Mutating a Nanobody Against a Bacterial Diguanylate Cyclase

The target was a diguanylate cyclase from bacteria, and the chain shown may be one domain of it: MHGRCFTEISDDIFKISKRNATALSILMVDLDKFKAINDTFGHKVGDDVLVQFATILEQALRKSDVSCRFGGGFVVLLPDTNMEGGLKVSENIREKAEQACMYLNSDLKVKYTVSIGVSQIDFTHELNIDKALQRIDEALYIAKNNGRNQVAVK

The binder was a nanobody, and both chains are numbered sequentially from the first residue shown: EVQLVESGGGLVQPGGSLRLSCAASGSISGIFTMAWYRQAPGKGRELVAGITIFGRIFYADSVKGRFTISRDNAKNTLYLQMNSLRPEDTAVYYCAFGRFHSEEEEDASYWGQGTLVTVSS

Predicted complex (target, then binder):
């Protein structure tokens, strides 16, 4: 549901957060070198990696948080969360992914990392979530360009 | 599955302009990055310009200020407006769509067959 209704849900959360003057943060999470996992191990293993990471992500988020899949990655909305809180959640997600391991059999495992871009919505200057989406896209690019497996802010 | 078809290449004099189009057919669900690459004779393929589904645009330094990338979401078409063309812009231009947050050539998922641009007097 979250992935298919992201636009409607994000608009509602934006409006509620703005009305209540509560902080709203957003992050973009992408599995590092995910195409290489698919090319090396096949799309079934790649799908299993995505399922494992989606579970890690869900367990790291509160019920009020919203996640949506985009391509090989995820966009997450964090209501009632300022930049500091967004960074803490992001680093927790990154660490859990780094520590995770998926076994294909007793002798073969797949490890992966994620890169994350984080931003806080600026209700003073922003009328919807679109500029923030662009900022986390840029932050994620910075995280990847700086060596992946890290969090960047904009 | 996505199929990409480029058009708009041709012969043009230095200082001239061309507009390339890339028509995408099939399901573009999950496509994140849409980009133009080029390959000059005897050279490797290089990024020219790209745009993400969230609107982040990026250009190679060699084309900044002269080329403009855009897209039409309703028609699933990617464009490259090329102005102030130079002989060094001569290359086969390729449209590439990727499902990943990456500007790297190896991370593109789908490629067109290419369209030749020749800049010569």
């Amino acid at each position: 549901m979250h992935g298919r209704c992201f636009t409607e849900i994000s608009d509602d959360i934006f409006k509620i957060s703005k009305r209540n003057a509560t902080a709203l943060s957003i992050l973009m999470v992408d599995l590092d070198k995910f195409k290489a996992i698919n090319d090396t191990f096949g799309h079934k293993v790649g799908d299993d990696v995505l399922v494992q990471f989606a579970t890690i992500l869900e367990q790291a988020l509160r019920k009020s948080d919203v996640s949506c899949r985009f391509g090989g990655g995820f966009v997450v909305l964090l209501p009632d969360t300022n930049m500091e809180g967004g960074l803490k959640v992001s680093e927790n997600i990154r660490e859990k992914a780094e520590q995770a391991c998926m076994y294909l059999n007793s002798d073969l495992k797949v490890k992966y990392t994620v890169s994350i871009g984080v931003s806080q919505i600026d209700f003073t200057h922003e009328l919807n979530i679109d500029k923030a989406l662009q900022r986390i896209d840029e932050a994620l690019y910075i995280a990847k360009n700086n060596g992946r497996n890290q969090v960047a802010v904009k | 599955e996505v199929q990409l078809v480029e058009s708009g290449g041709g012969l043009v004099q230095p200082g001239g302009s061309l507009r390339l189009s890339c028509a995408a057919s099939g399901s573009i669900s999950g496509i994140f990055t849409m980009a133009w690459y080029r390959q000059a004779p005897g050279k490797g393929r290089e990024l020219v310009a790209g745009i993400t589904i969230f609107g982040r645009i990026f250009y190679a330094d060699s084309v900044k200020g002269r080329f403009t990338i855009s897209r039409d979401n309703a028609k699933n078409t990617l464009y490259l407006q090329m102005n102030s063309l130079r002989p060094e812009d001569t290359a086969v231009y390729y449209c590439a769509f990727g499902r990943f947050h990456s500007e790297e050539e190896e991370d593109a998922s789908y490629w067109g067959q290419g369209t030749l641009v020749t800049v010569s007097s």

Every structure and every effect on binding described here was computed, not measured.

The first design carried two mutations, F32E in the first binding loop of the nanobody and F100W in the third. In the starting design, which served as the first running best, the binder's Phe32 packed against Met28 of the target, and its Phe100 packed against target residues Phe34, Lys35 and Gly72. The F32E, F100W variant showed reduced predicted binding to the target, so the starting design was kept. In the model, Glu32 lay against Gly71 and its side chain hydrogen-bonded to the backbone of Gly72, while Trp100 held no steady contact. The likely reason is the loss of aromatic packing on the target's nonpolar surface, though the two mutations cannot be separated here.

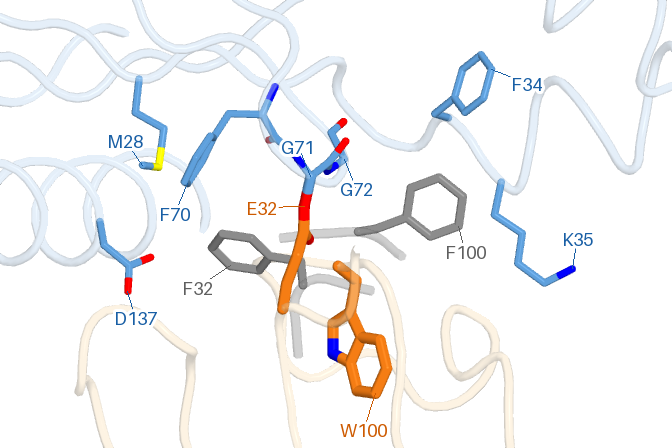
Close-up of F32E and F100W, with the old side chains in gray, the new ones in orange and target residues including Met28, Phe34, Gly71 and Gly72 in blue. These views use one predicted model apiece and draw its polar contacts as dashes; the text follows the consensus of the predictions, so the two can differ.

The next design combined H101N and S109D, both in the third loop. The binder's His101 packed on Asp30, Leu140 and Tyr141 of the target, hydrogen-bonded to Asp137 through both that residue's backbone and the residue itself, and used its own backbone to bond with Lys144. Ser109 had no steady contact with the target. Together, H101N and S109D in the binder strengthened predicted binding to the target, and the pair was carried forward as the new running best. Asn101 kept the hydrogen bonds to Asp137 and Lys144, added one from its backbone to Asp30, and still packed on Leu140. Asn is smaller than His but also polar, which probably let it keep those bonds. Asp109 touched nothing steadily, and its share of the gain is unknown.

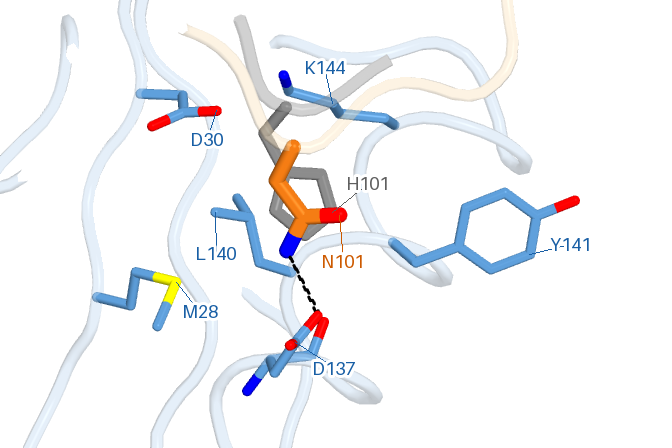
Close-up of H101N, with target residues Met28, Asp30, Asp137, Leu140, Tyr141 and Lys144.

R56Y changed a residue in the second loop. The binder's Arg56 packed on Asp137, Glu138 and Tyr141 of the target and formed a salt bridge, an attraction between opposite charges, with Asp137. Predicted target engagement was reduced relative to the running best, and Arg56 was retained. Tyr56 packed on the same three target residues, but it carries no positive charge and the salt bridge was gone. Since the packing survived, the missing charge is the likeliest cause.

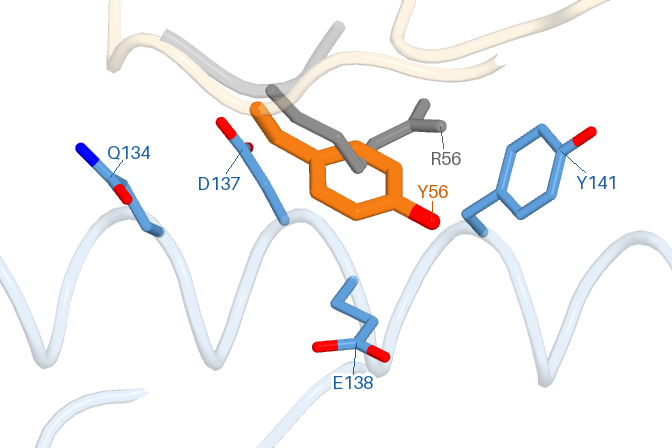
Close-up of R56Y, with target residues Gln134, Asp137, Glu138 and Tyr141.

Another design joined F54L in the second loop to F100Y in the third. The binder's Phe54 packed on Met28, Phe70, Val75 and Leu133, a nonpolar patch of the target, and its backbone bonded to Gln134. Phe100 now packed on Asp30, Phe34 and Gly72. The F54L, F100Y variant showed greatly reduced predicted binding to the target, and neither mutation was kept. Leu54 still reached Phe70 and Leu133 but lost Met28 and Val75, and Tyr100 packed only on Lys35. The backbone hydrogen bond between the binder's Arg99 and the target's Gly72 also disappeared. Leu is nonpolar but lacks the flat ring of Phe, which may have cost packing; how much of the drop belongs to each mutation is unclear.

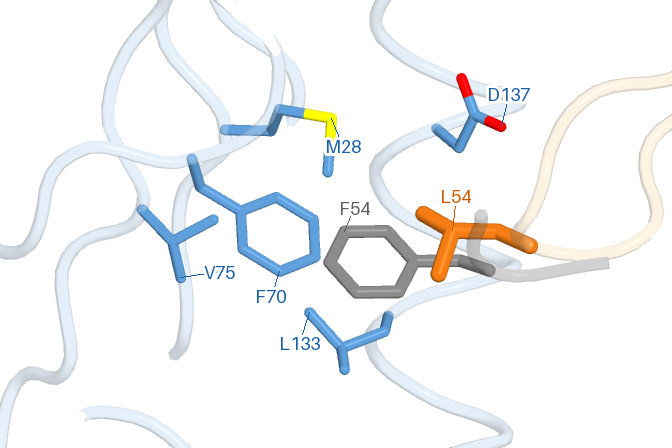
Close-up of F54L, with target residues Met28, Phe70, Val75, Leu133 and Asp137.

R56L was then paired with E106Q. Arg56 still held its salt bridge with the target's Asp137 and its packing on Asp137, Glu138 and Tyr141, while Glu106, in the third loop, made only slight contact with Lys35. R56L and E106Q in the binder weakened predicted binding to the target by a large margin, and the running best stood. The modelled placement of this variant was too uncertain for new contacts to be described. Leu cannot supply the positive charge that faced Asp137, which may explain part of the loss, but the contribution of E106Q was not isolated.

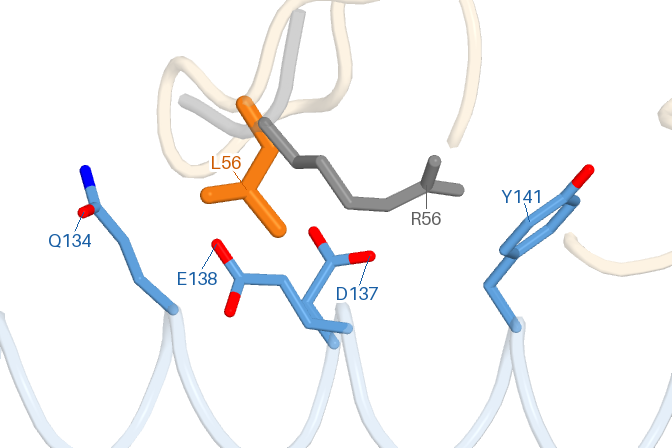
Close-up of R56L laid onto the earlier design's pose, with target residues Gln134, Asp137, Glu138 and Tyr141.

A108I altered a residue near the end of the third loop. The binder's Ala108 only grazed Lys35 of the target. Predicted target engagement was improved relative to the running best, and A108I was carried forward alongside H101N and S109D. Ile108 touched Lys35 as lightly as Ala had. Elsewhere, the binder's Phe32 gained packing on the target's Phe70. Nothing in the contacts of residue 108 itself accounts for the gain.

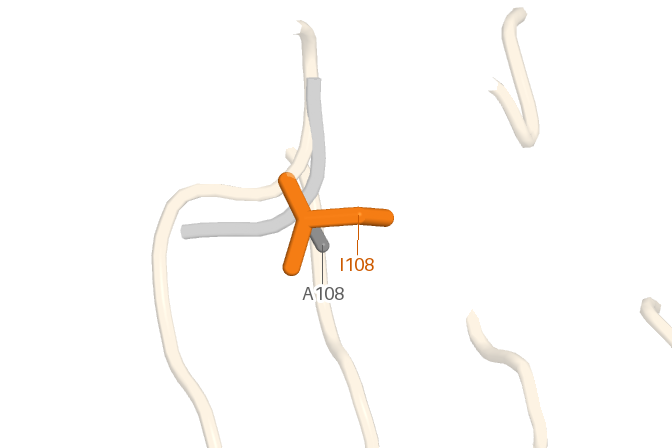
Close-up of A108I, where no target residue is close enough to be drawn.

E103V replaced an acidic side chain with a nonpolar one in the third loop. The binder's Glu103 lay loosely beside Tyr141 of the target. The E103V variant showed essentially unchanged predicted binding to the target, so the running best stayed as it was. Val103 packed more firmly on Tyr141, but the binder's Phe54 lost its packing on Asp137, and Glu104 lost a salt bridge with the target's Arg148. These changes may have offset one another.

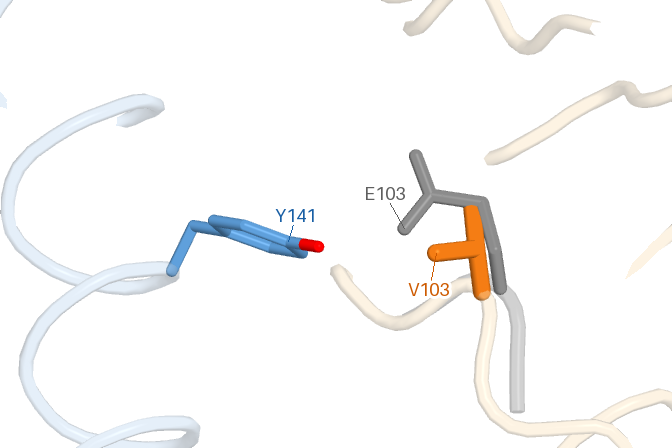
Close-up of E103V, with the target's Tyr141.

The following design carried R99N and E106D, both in the third loop. The binder's Arg99 packed on Phe34 of the target and shared a backbone-to-backbone hydrogen bond with Gly72; Glu106 lightly touched Lys35 and Arg148. Together, R99N and E106D in the binder weakened predicted binding to the target severely, and neither was adopted. Asn99 kept the backbone bond but not the packing on Phe34, and Asp106 touched only Lys35. Phe32 and Phe54 of the binder also lost packing on Phe70 and Asp137 respectively. The shorter side chain at 99 may have been too small to cover Phe34, but this pair alone cannot show which mutation mattered.

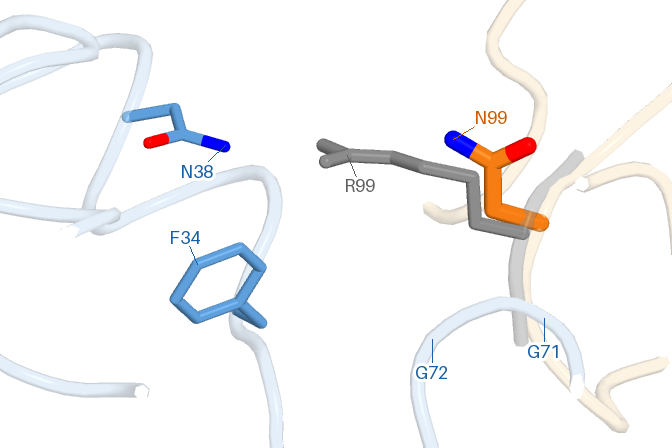
Close-up of R99N, with target residues Phe34, Asn38, Gly71 and Gly72.

G30P in the first loop was tried with F54M in the second. The binder's Gly30 brushed against Gly71 and Gly72 of the target, while Phe54 packed on Met28, Phe70, Val75, Leu133 and Asp137. Predicted target engagement was much reduced relative to the running best, which was left unchanged. Pro30 packed on Gly71, and Met54 kept all of Phe54's partners except Val75. The binder's Phe32 lost Phe70, and Glu104 lost its salt bridge with Arg148, while Glu106 gained one with Lys33. Met is nonpolar but not aromatic, so it may fill the patch less well; the effect of the stiffer Pro remains unseparated.

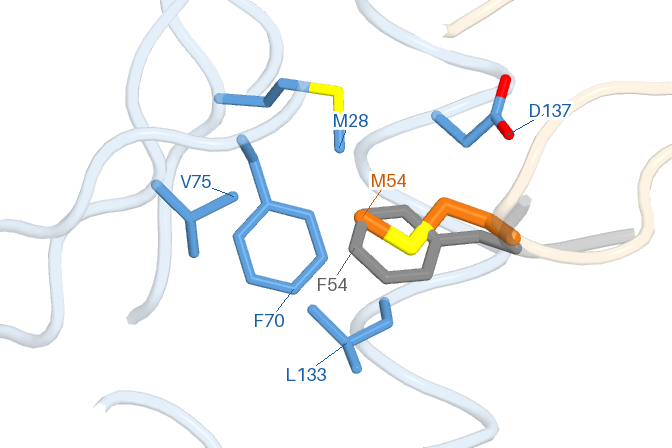
Close-up of F54M, with target residues Met28, Phe70, Val75, Leu133 and Asp137.

R99N returned in combination with F100S. Arg99 packed on the target's Phe34 and bonded through its backbone to Gly72, and the neighboring Phe100 packed on Asp30, Phe34 and Gly72. The R99N, F100S variant showed reduced predicted binding to the target, and the running best was kept. Asn99 again held only the backbone bond, and Ser100 made just passing contact with Asp30 and Lys144. With both small, polar side chains in place, neither residue packed on Phe34 any longer, a plausible reason for the loss.

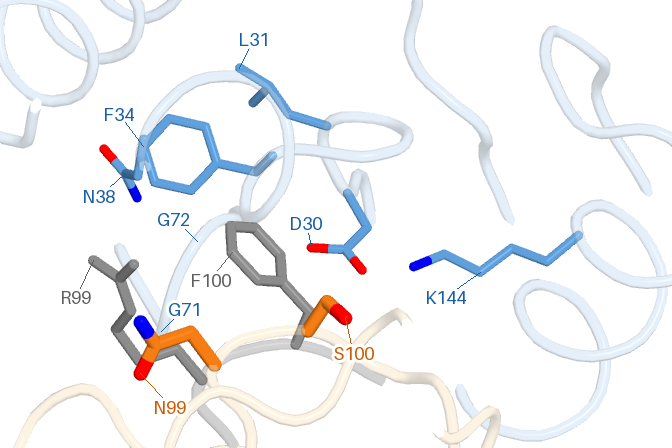
Close-up of R99N and F100S, with target residues including Asp30, Phe34, Gly71, Gly72 and Lys144.

F100S was next made by itself, removing the same Phe100 packing on Asp30, Phe34 and Gly72 of the target. F100S in the binder weakened predicted binding to the target, and Phe100 was retained. Ser100 again had only fleeting contact with Asp30 and Lys144. With no other mutation present, the drop can be assigned to this position, probably because Ser has no aromatic ring to lay against Phe34.

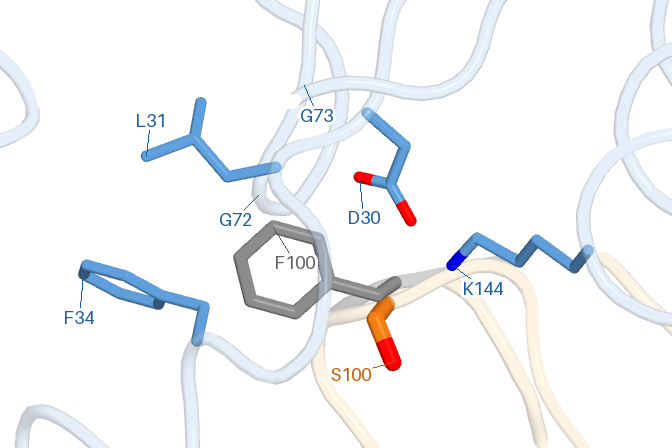
Close-up of F100S, with target residues Asp30, Leu31, Phe34, Gly72, Gly73 and Lys144.

E104D shortened an acidic side chain in the third loop. The binder's Glu104 formed a salt bridge with Arg148 of the target. Predicted target engagement was comparable to the running best, and the mutation was not carried forward. Asp104 formed the same salt bridge. Asp and Glu both carry a negative charge, which likely explains why so little changed.

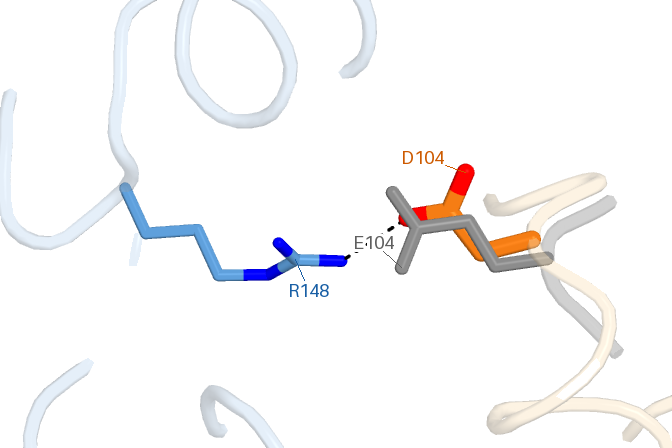
Close-up of E104D, with the target's Arg148.

R99N was then tested alone, against the same Arg99 packing on the target's Phe34 and backbone bond to Gly72. The R99N variant showed greatly reduced predicted binding to the target, and Arg99 stayed. Asn99 kept the bond to Gly72 but lost Phe34, and Phe32 and Glu104 of the binder lost their contacts with Phe70 and Arg148. The backbone bond was evidently not enough in the model, and the lost reach of the longer Arg side chain is the likeliest reason. Oddly, R99N had fallen less far when joined to F100S, which the contacts do not explain.

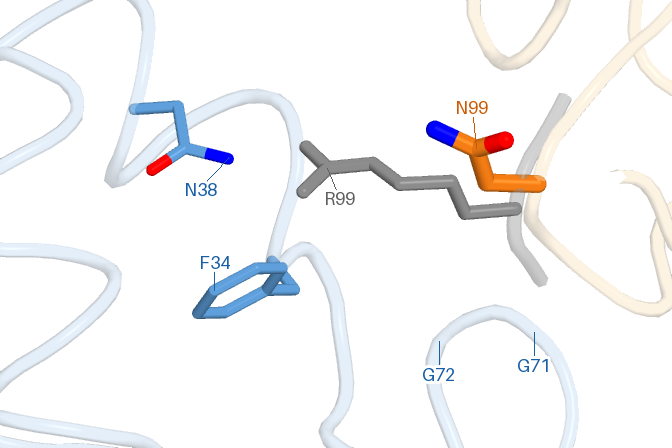
Close-up of R99N alone, with target residues Phe34, Asn38, Gly71 and Gly72.

Two second-loop mutations, F54S and R56Q, were made together. Phe54 covered the nonpolar patch of Met28, Phe70, Val75 and Leu133 and also packed on Asp137, while Arg56 held its salt bridge with Asp137 and packed on Glu138 and Tyr141 as well. F54S and R56Q in the binder weakened predicted binding to the target by a wide margin, and both were dropped. No dependable arrangement emerged from the model, so the new contacts are unknown. The pair removed a large aromatic group and a positive charge at once, and either loss could have contributed.

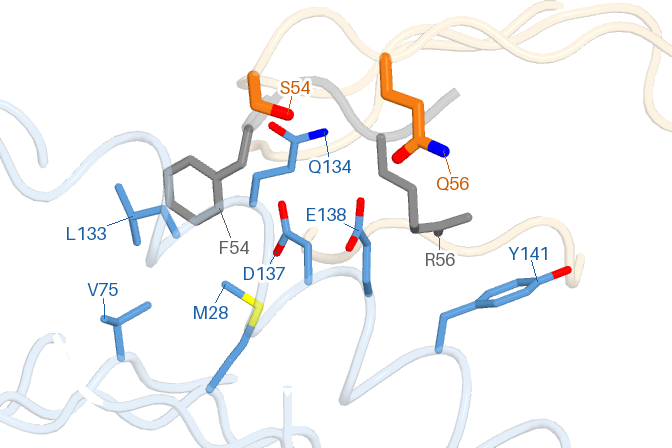
Close-up of F54S and R56Q, with target residues including Met28, Val75, Leu133, Asp137, Glu138 and Tyr141.

F54Y was paired with R99Q. Phe54 and Arg99 still made the contacts just described, Phe54 on the nonpolar patch and Asp137, Arg99 on Phe34 and Gly72. Predicted target engagement was far lower relative to the running best, which again stood. Tyr54 kept Met28, Leu133 and Asp137 but lost Phe70 and Val75, and Gln99 only skimmed Gly71 and Gly72. The salt bridge between the binder's Glu104 and the target's Arg148 was lost too. Tyr keeps the ring but adds a polar hydroxyl, which may suit a nonpolar patch poorly, although R99Q could account for much of the drop.

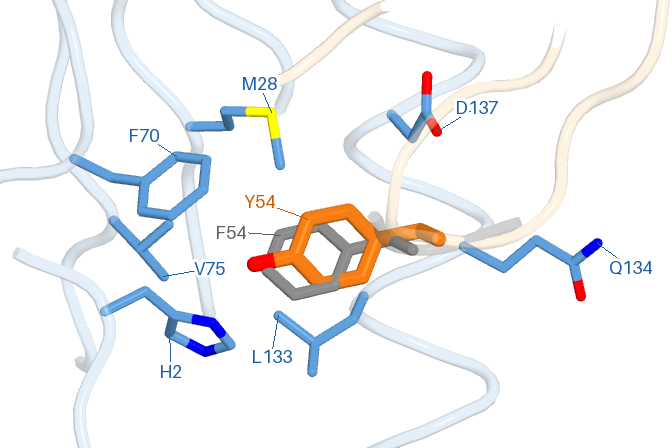
Close-up of F54Y, with target residues including Met28, Phe70, Val75, Leu133 and Asp137.

F100T placed a small, branched side chain where Phe100 had packed on Asp30, Phe34 and Gly72 of the target. The F100T variant showed reduced predicted binding to the target, and the running best was unchanged. Thr100 made only faint contact with Asp30, Phe34, Gly72 and Lys144. Like Ser, Thr is small and has no ring, so it probably could not replace the packing of Phe.

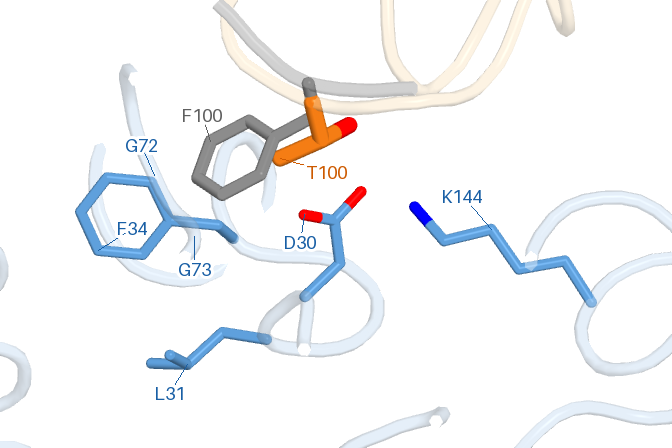
Close-up of F100T, with target residues Asp30, Leu31, Phe34, Gly72, Gly73 and Lys144.

The best design overall was therefore the one carrying H101N, S109D and A108I, predicted to bind far better than the starting design, with moderate confidence in its modelled interface: EVQLVESGGGLVQPGGSLRLSCAASGSISGIFTMAWYRQAPGKGRELVAGITIFGRIFYADSVKGRFTISRDNAKNTLYLQMNSLRPEDTAVYYCAFGRFNSEEEEDIDYWGQGTLVTVSS

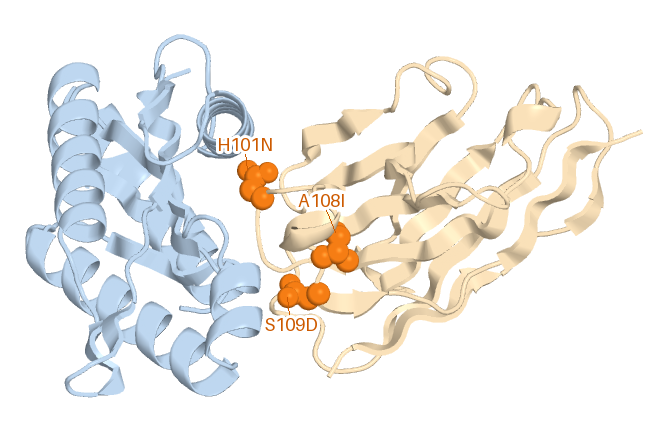
The whole final complex, with the target in pale blue, the binder in pale orange, and the side chains that differ from the start shown as orange spheres.

Taken together, the predictions favor a binder that meets this target with aromatic packing flanked by well-placed charges. At position 100, Phe is favored against the target's Phe34 and Gly72; Ser and Thr each weakened predicted binding on their own, and Trp and Tyr did no better in combinations. At position 54, Phe is favored over the patch formed by Met28, Phe70, Val75 and Leu133. Leu, Met, Ser and Tyr all accompanied large losses there, but always beside a second mutation, so the lesson is likely rather than proven. Phe32 adds packing on Met28 and Phe70, and its one replacement, Glu, was also tested only in a pair.

Arg is favored at position 56, where its positive charge faces Asp137; Tyr kept the packing without the charge and was still predicted to be worse. Arg is also favored at 99, where it packs on Phe34, and Asn alone brought a large predicted loss. At 101, a small polar Asn that hydrogen-bonds to Asp137 appears to suit the site, though it arrived together with Asp109. Ile at 108 is favored for reasons the contacts do not reveal. An acidic residue at 104 can pair with Arg148, and Asp served about as well as Glu, while position 103 tolerated either Glu or Val. The changes to avoid, on these predictions, are small or polar replacements for the Phe at 100, probably any replacement for the Phe at 54, and the loss of Arg at 56 or 99.